Mutations in a minibinder designed against YpzA

The target is YpzA, an uncharacterized protein from Bacillus subtilis.

Target sequence: MTSEFHNEDQTGFTDKRQLELAVETAQKTTGAATRGQSKTLVDSAYQAIEDARELSQSEELAALDDPEFVKQQQQLLDDSEHQLDEFKE

Starting binder sequence: SDYLKEEYEYFLEFFDELSKIYDEVEKKLDPDSPETKRIIKTLIIILKSTSKAIKALKELIKNN

Predicted structure:
């Protein structure tokens, strides 16, 4: 059995896919929070944004040398956070 | 209220997809690998967030 196996080759759950799913969770939870006007959803949306942002700064993503992808994902998180901030005002 | 139900159904489907990925990771990857442990930690974080959203949406829909 070769040790060259990449996790993304076995499961499709690449480092980029992990970030995309975390960002998608943050975006959808933000939309649900603003439409549902629920404090629980607002709290969950901020937490999902924080979790995705932490992932976006990982050494694993930096090693992929795709800074435009990471920048795009971080911008999506900034947009979601801004949406939540304006909703609360 | 139709948007709440659509979002609820989205999160249910998303949770199901994430659960299938979790099962594949546990079955196929080396549990002692640091990479596997990071993937599982990430999946747990996203599953917890998705579960909270599902619970909150279910309650909102129930009250409408």
């Amino acid at each position: 059995m070769t040790s060259e196996f990449h996790n993304e080759d076995q499961t499709g759950f690449t480092d980029k896919r992990q970030l995309e799913l975390a960002v998608e969770t943050a975006q959808k939870t933000t939309g649900a929070a603003t439409r549902g006007q629920s404090k629980t959803l607002v709290d969950s949306a901020y937490q999902a944004i924080e979790d995705a942002r932490e992932l976006s700064q990982s050494e694993e993503l930096a090693a992929l040398d795709d800074p435009e992808f990471v920048k795009q994902q971080q911008q999506l998180l900034d947009d979601s956070e801004h949406q939540l901030d304006e909703f609360k005002e | 209220s139709d948007y709440l139900k659509e979002e609820y159904e989205y999160f249910l489907e998303f949770f199901d997809e994430l659960s299938k990925i979790y099962d594949e990771v546990e079955k196929k990857l080396d549990p002692d690998s640091p990479e596997t442990k990071r993937i599982i930690k990430t999946l747990i974080i996203i599953l917890k967030s998705t579960s909270k959203a599902i619970k909150a949406l279910k309650e909102l829909i129930k009250n409408n």

All the structures and binding effects we discuss come from computation, not from measurement.

1. We begin with Leu29Gln/Leu57Tyr, and predicted binding falls below that of the starting binder, our first reference. In the binder's loop, Leu29 rests against target Thr11, whereas polar glutamine meets target Gln10. On helix 2, tyrosine keeps Leu57's contact with target Leu41 and also reaches target Ala32. These contacts do not explain the loss, and we keep the starting design.

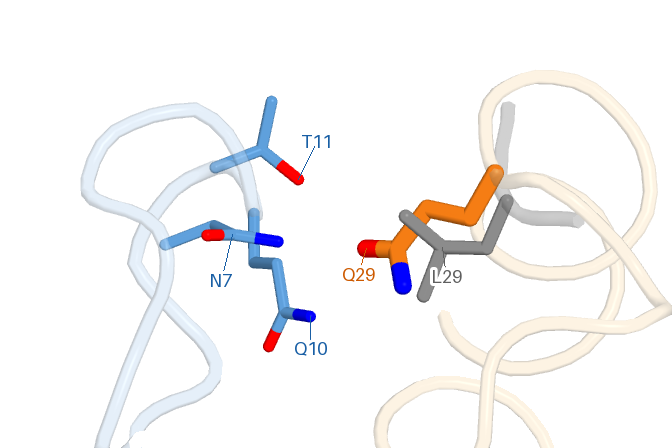
Leu29Gln is shown with target Asn7, Gln10 and Thr11, with the old side chain gray, the new one orange and target residues blue. Here and below, any dashes link polar atoms that lie close in one sampled model; the description keeps to bonds found in a majority of the models.

2. Relative to the reference, Thr42Ser is predicted to bind about the same. This helix 2 residue keeps its hydroxyl and its hydrogen bond to target Gln18, but loses a methyl group and its contact with target Leu55. That contact seems dispensable, though with no gain we retain threonine.

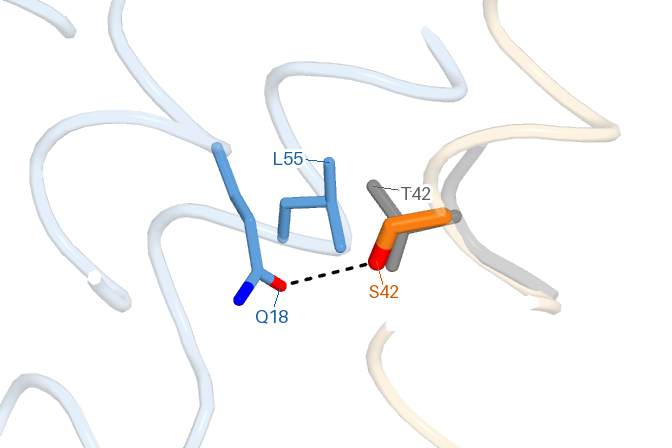
Thr42Ser is shown beside target Gln18 and Leu55.

3. The modelled effect of Ile21Arg/Arg38Lys is slightly reduced binding. On helix 1, Arg21 still touches target Phe13 and adds a hydrogen bond to the backbone of target Gly12, but brings positive charge near target Arg17. On helix 2, Lys38 keeps arginine's salt bridge to target Glu60 and also pairs with target Asp15. Repulsion may outweigh these additions, and the reference stands.

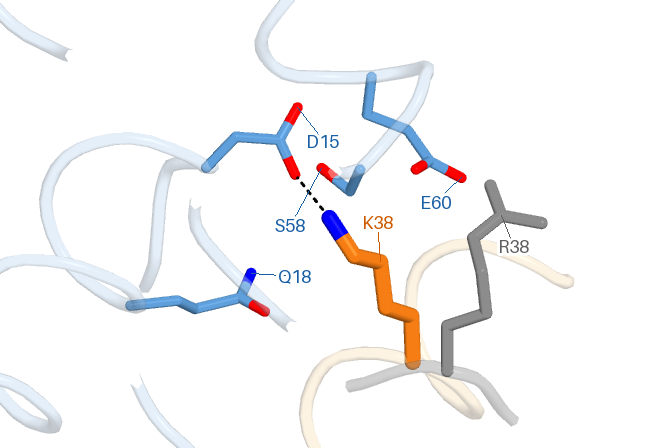
Arg38Lys appears with target Asp15, Gln18, Ser58 and Glu60.

4. Swapped into the reference, Glu7Arg/Leu43Glu hardly alters predicted binding. Reversing the charge at binder position 7, on helix 1, removes a salt bridge to target Arg35 and contact with target Ala32. On helix 2, glutamate gives up Leu43's contact with target Phe13. It is unclear why these losses cost so little. Neither mutation is kept.

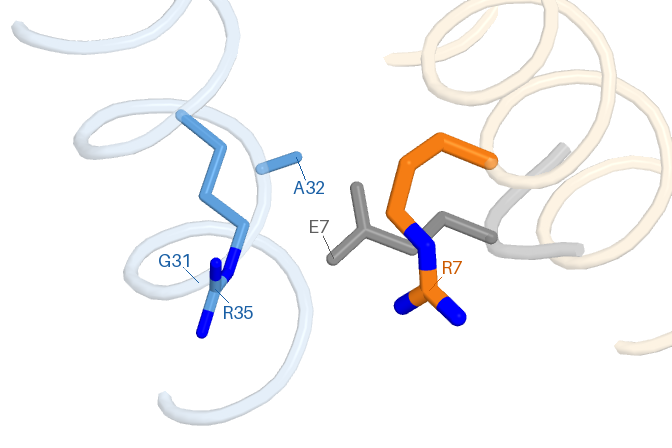
Glu7Arg is drawn with target Gly31, Ala32 and Arg35.

5. Introduced into the reference, Arg38Lys/Ile46Leu produces essentially no net change in computed binding. Binder Lys38 again adds a salt bridge to target Asp15. Farther along helix 2, leucine lies against target Leu21 and Ala22 just as isoleucine does, as we might expect of similarly sized hydrophobic side chains. The reference stays.

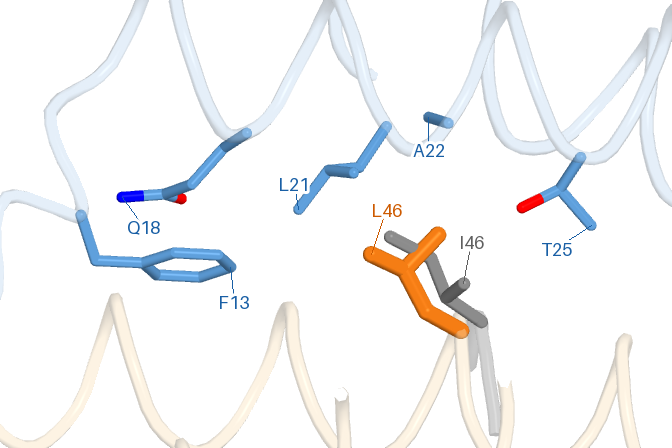
Ile46Leu is shown among target Phe13, Gln18, Leu21, Ala22 and Thr25.

6. Modelling Glu7Asp/Arg38Lys suggests far better binding. The shorter Asp7 preserves the contact with target Ala32 and the salt bridge to target Arg35. Binder Lys38 still touches target Glu60, but its salt bridge is now to target Asp15, and it hydrogen-bonds to target Gln18. Since earlier variants with Lys38 show no gain, the shorter acid may matter, but we never see it alone. This variant becomes the reference.

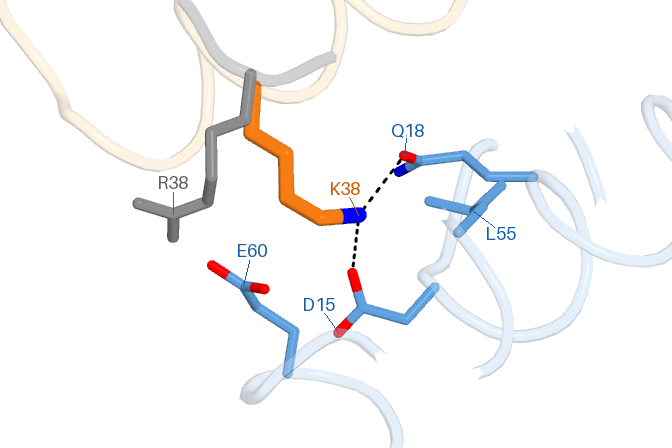
Arg38Lys is drawn with target Asp15, Gln18, Leu55 and Glu60.

7. In the presence of Tyr10Trp/Ala56Thr, predicted binding is enhanced. On helix 1, tryptophan gives up tyrosine's hydrogen bond to target Glu24 and lies against both that residue and target Lys28. On helix 2, threonine meets target Thr40 and Leu41, as alanine does. Either larger side chain may cover its patch more fully, and we carry both into the new reference.

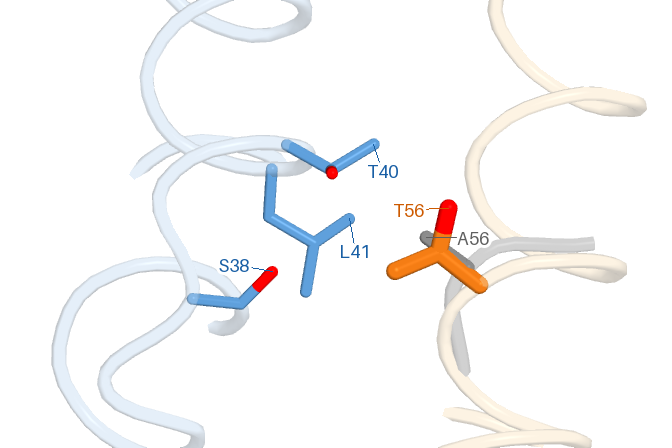
Ala56Thr appears beside target Ser38, Thr40 and Leu41.

8. Compared with that reference, Glu17Asp/Thr42Met is expected to bind worse. On helix 1, binder Glu17 forms a salt bridge with target Arg17, which aspartate seems too short to maintain. Methionine touches target Phe13 and Gln18, but lacks the hydroxyl through which Thr42 bonds to the latter. Either lost polar interaction could be responsible, and we keep neither mutation.

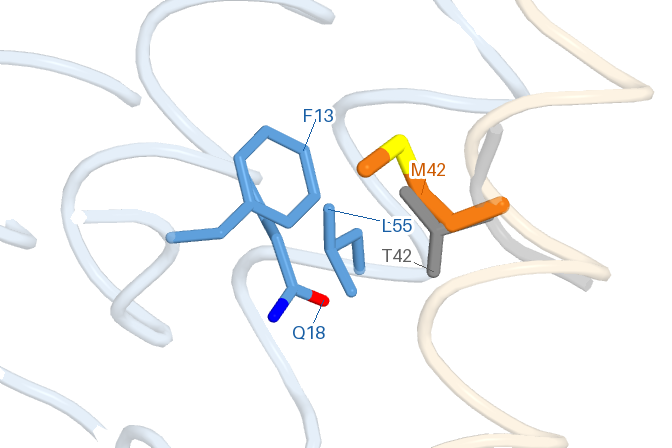
Thr42Met is shown with target Phe13, Gln18 and Leu55.

9. The computed effect of Asp7Glu/Phe14Ile is a large drop in binding. Glutamate still pairs with target Arg35 and even adds a hydrogen bond to the backbone of target Ala32. On helix 1, isoleucine keeps Phe14's contact with target Leu21. Elsewhere, binder Glu17 loses target Arg17, and binder Ile39 loses target Phe13. The longer acid or the missing ring may shift how the binder sits. Both mutations are dropped.

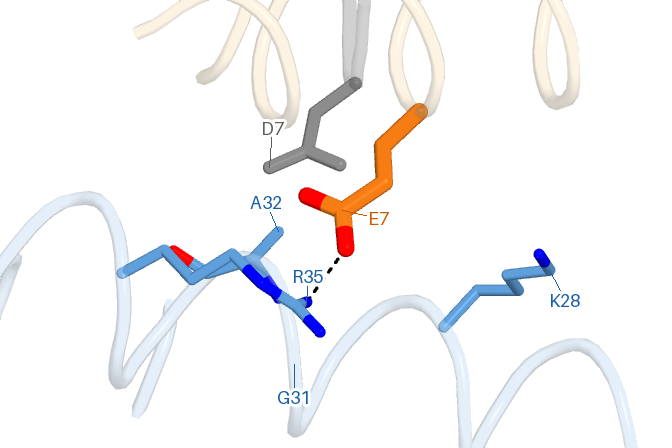
Asp7Glu is drawn with target Lys28, Gly31, Ala32 and Arg35.

10. Placed in the reference, Phe11Asn impairs predicted binding. The phenylalanine ring, on helix 1, lies against target Lys28 and Thr29, while the small, polar asparagine finds no lasting partner. Because this mutation comes alone, we can reasonably infer that the ring's packing matters. Phe11 stays.

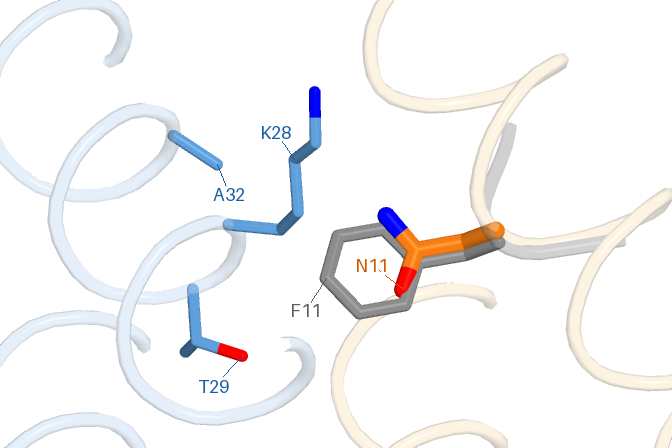
Phe11Asn appears with target Lys28, Thr29 and Ala32.

11. Introducing Lys52Asn/Leu57Trp, both on helix 2, produces a large loss in modelled binding. Binder position 52 only grazes target Ser44 with either residue. Tryptophan keeps leucine's contact with target Leu41 and adds target Ala32, but binder Tyr3 stops packing against target Arg35, and binder Ile46 against target Leu21. The bulky ring may disturb the fit, although we cannot exclude an effect of Asn52. The reference is unchanged.

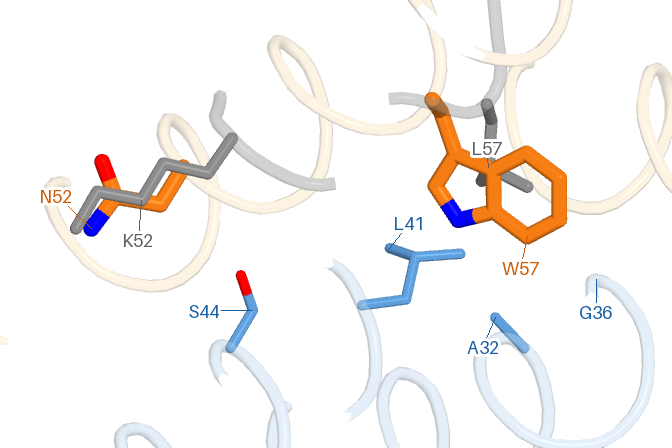
Lys52Asn/Leu57Trp is shown with target Ala32, Gly36, Leu41 and Ser44.

12. Modelling Phe11Trp/Glu24Ser suggests poorer binding. Tryptophan retains phenylalanine's contacts with target Lys28 and Thr29 and extends to target Thr25. Binder position 24, on helix 1, only skims the target near Thr11, before and after. The larger ring may fit awkwardly, or serine may weaken the helix; binder Glu35 also approaches the like-charged target Glu4. We set this variant aside.

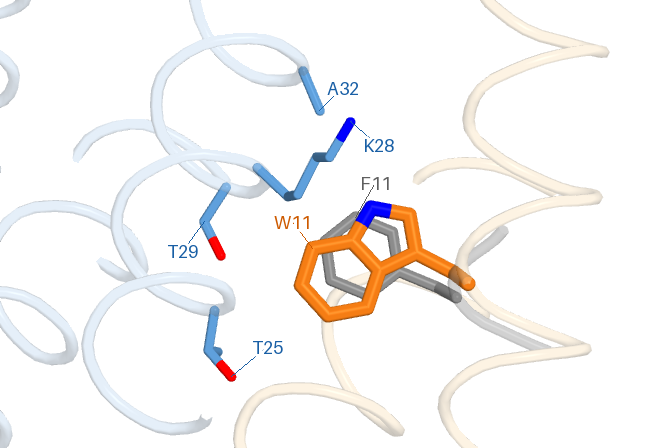
Phe11Trp is drawn among target Thr25, Lys28, Thr29 and Ala32.

13. With Ile39Phe, predicted binding is about the same. On helix 2, isoleucine touches target Phe13, whereas phenylalanine meets target Thr14, Arg17 and Gln18. Other contacts rearrange, with binder Ile21 moving from target Phe13 to Leu21 and binder Ile45 leaving target Asp51. Gains and losses may cancel, and the reference holds.

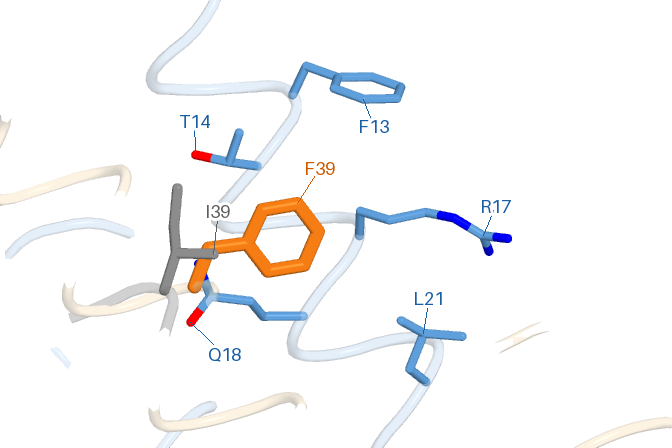
Ile39Phe appears with target Phe13, Thr14, Arg17, Gln18 and Leu21.

14. Relative to the reference, Ile39Lys is predicted to bind better. Lysine preserves isoleucine's contact with target Phe13 and adds a salt bridge to target Glu8. Its hydrocarbon stem probably suits the aromatic ring while its charged tip reaches the acid. We keep this mutation.

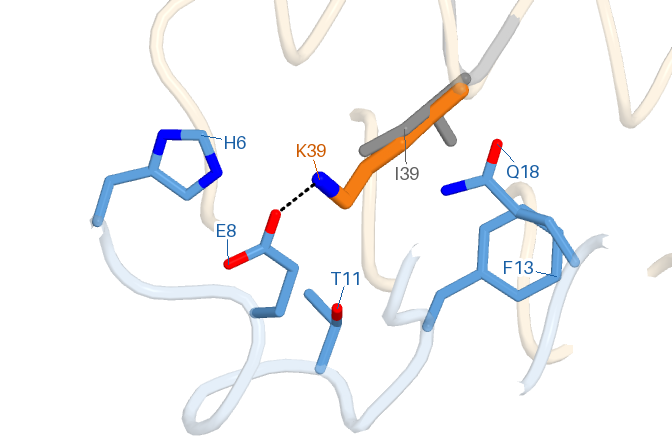
Ile39Lys is shown with target His6, Glu8, Thr11, Phe13 and Gln18.

Our best design therefore carries Glu7Asp/Tyr10Trp/Arg38Lys/Ile39Lys/Ala56Thr. It is predicted to bind far better than the start, with a confidently modelled interface.

Final binder sequence: SDYLKEDYEWFLEFFDELSKIYDEVEKKLDPDSPETKKKIKTLIIILKSTSKAIKTLKELIKNN

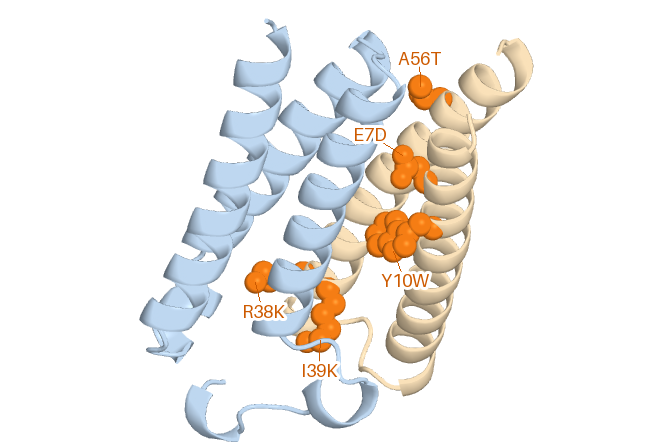
The whole final complex is shown with the target pale blue, the binder pale orange and the side chains that differ from the start as orange spheres.

So what does YpzA want from a binder? Along binder helix 1, the predictions favor aromatic side chains: Trp10 against target Glu24 and Lys28, Phe11 against target Lys28 and Thr29, and Phe14 against target Leu21 and Thr25. Of these, Phe11 has the most direct support. Acids flank them, a short Asp7 for target Arg35 and a longer Glu17 for target Arg17.

Along helix 2, the predictions favor Lys38 facing target Asp15 and Glu60, Lys39 spanning target Phe13 and Glu8, and a small hydroxyl-bearing residue at position 42 for target Gln18. Isoleucine or leucine at binder position 46 covers target Leu21 and Ala22, while the moderately sized Thr56 and Leu57 meet target Leu41. Among the retained mutations, only Ile39Lys shows its benefit alone; the others earn their place in pairs.

The predictions argue against asparagine at binder position 11. More tentatively, because these mutations come with partners, they disfavor tryptophan there, isoleucine at 14, aspartate at 17, arginine at 21, methionine at 42 and large aromatic rings at 57.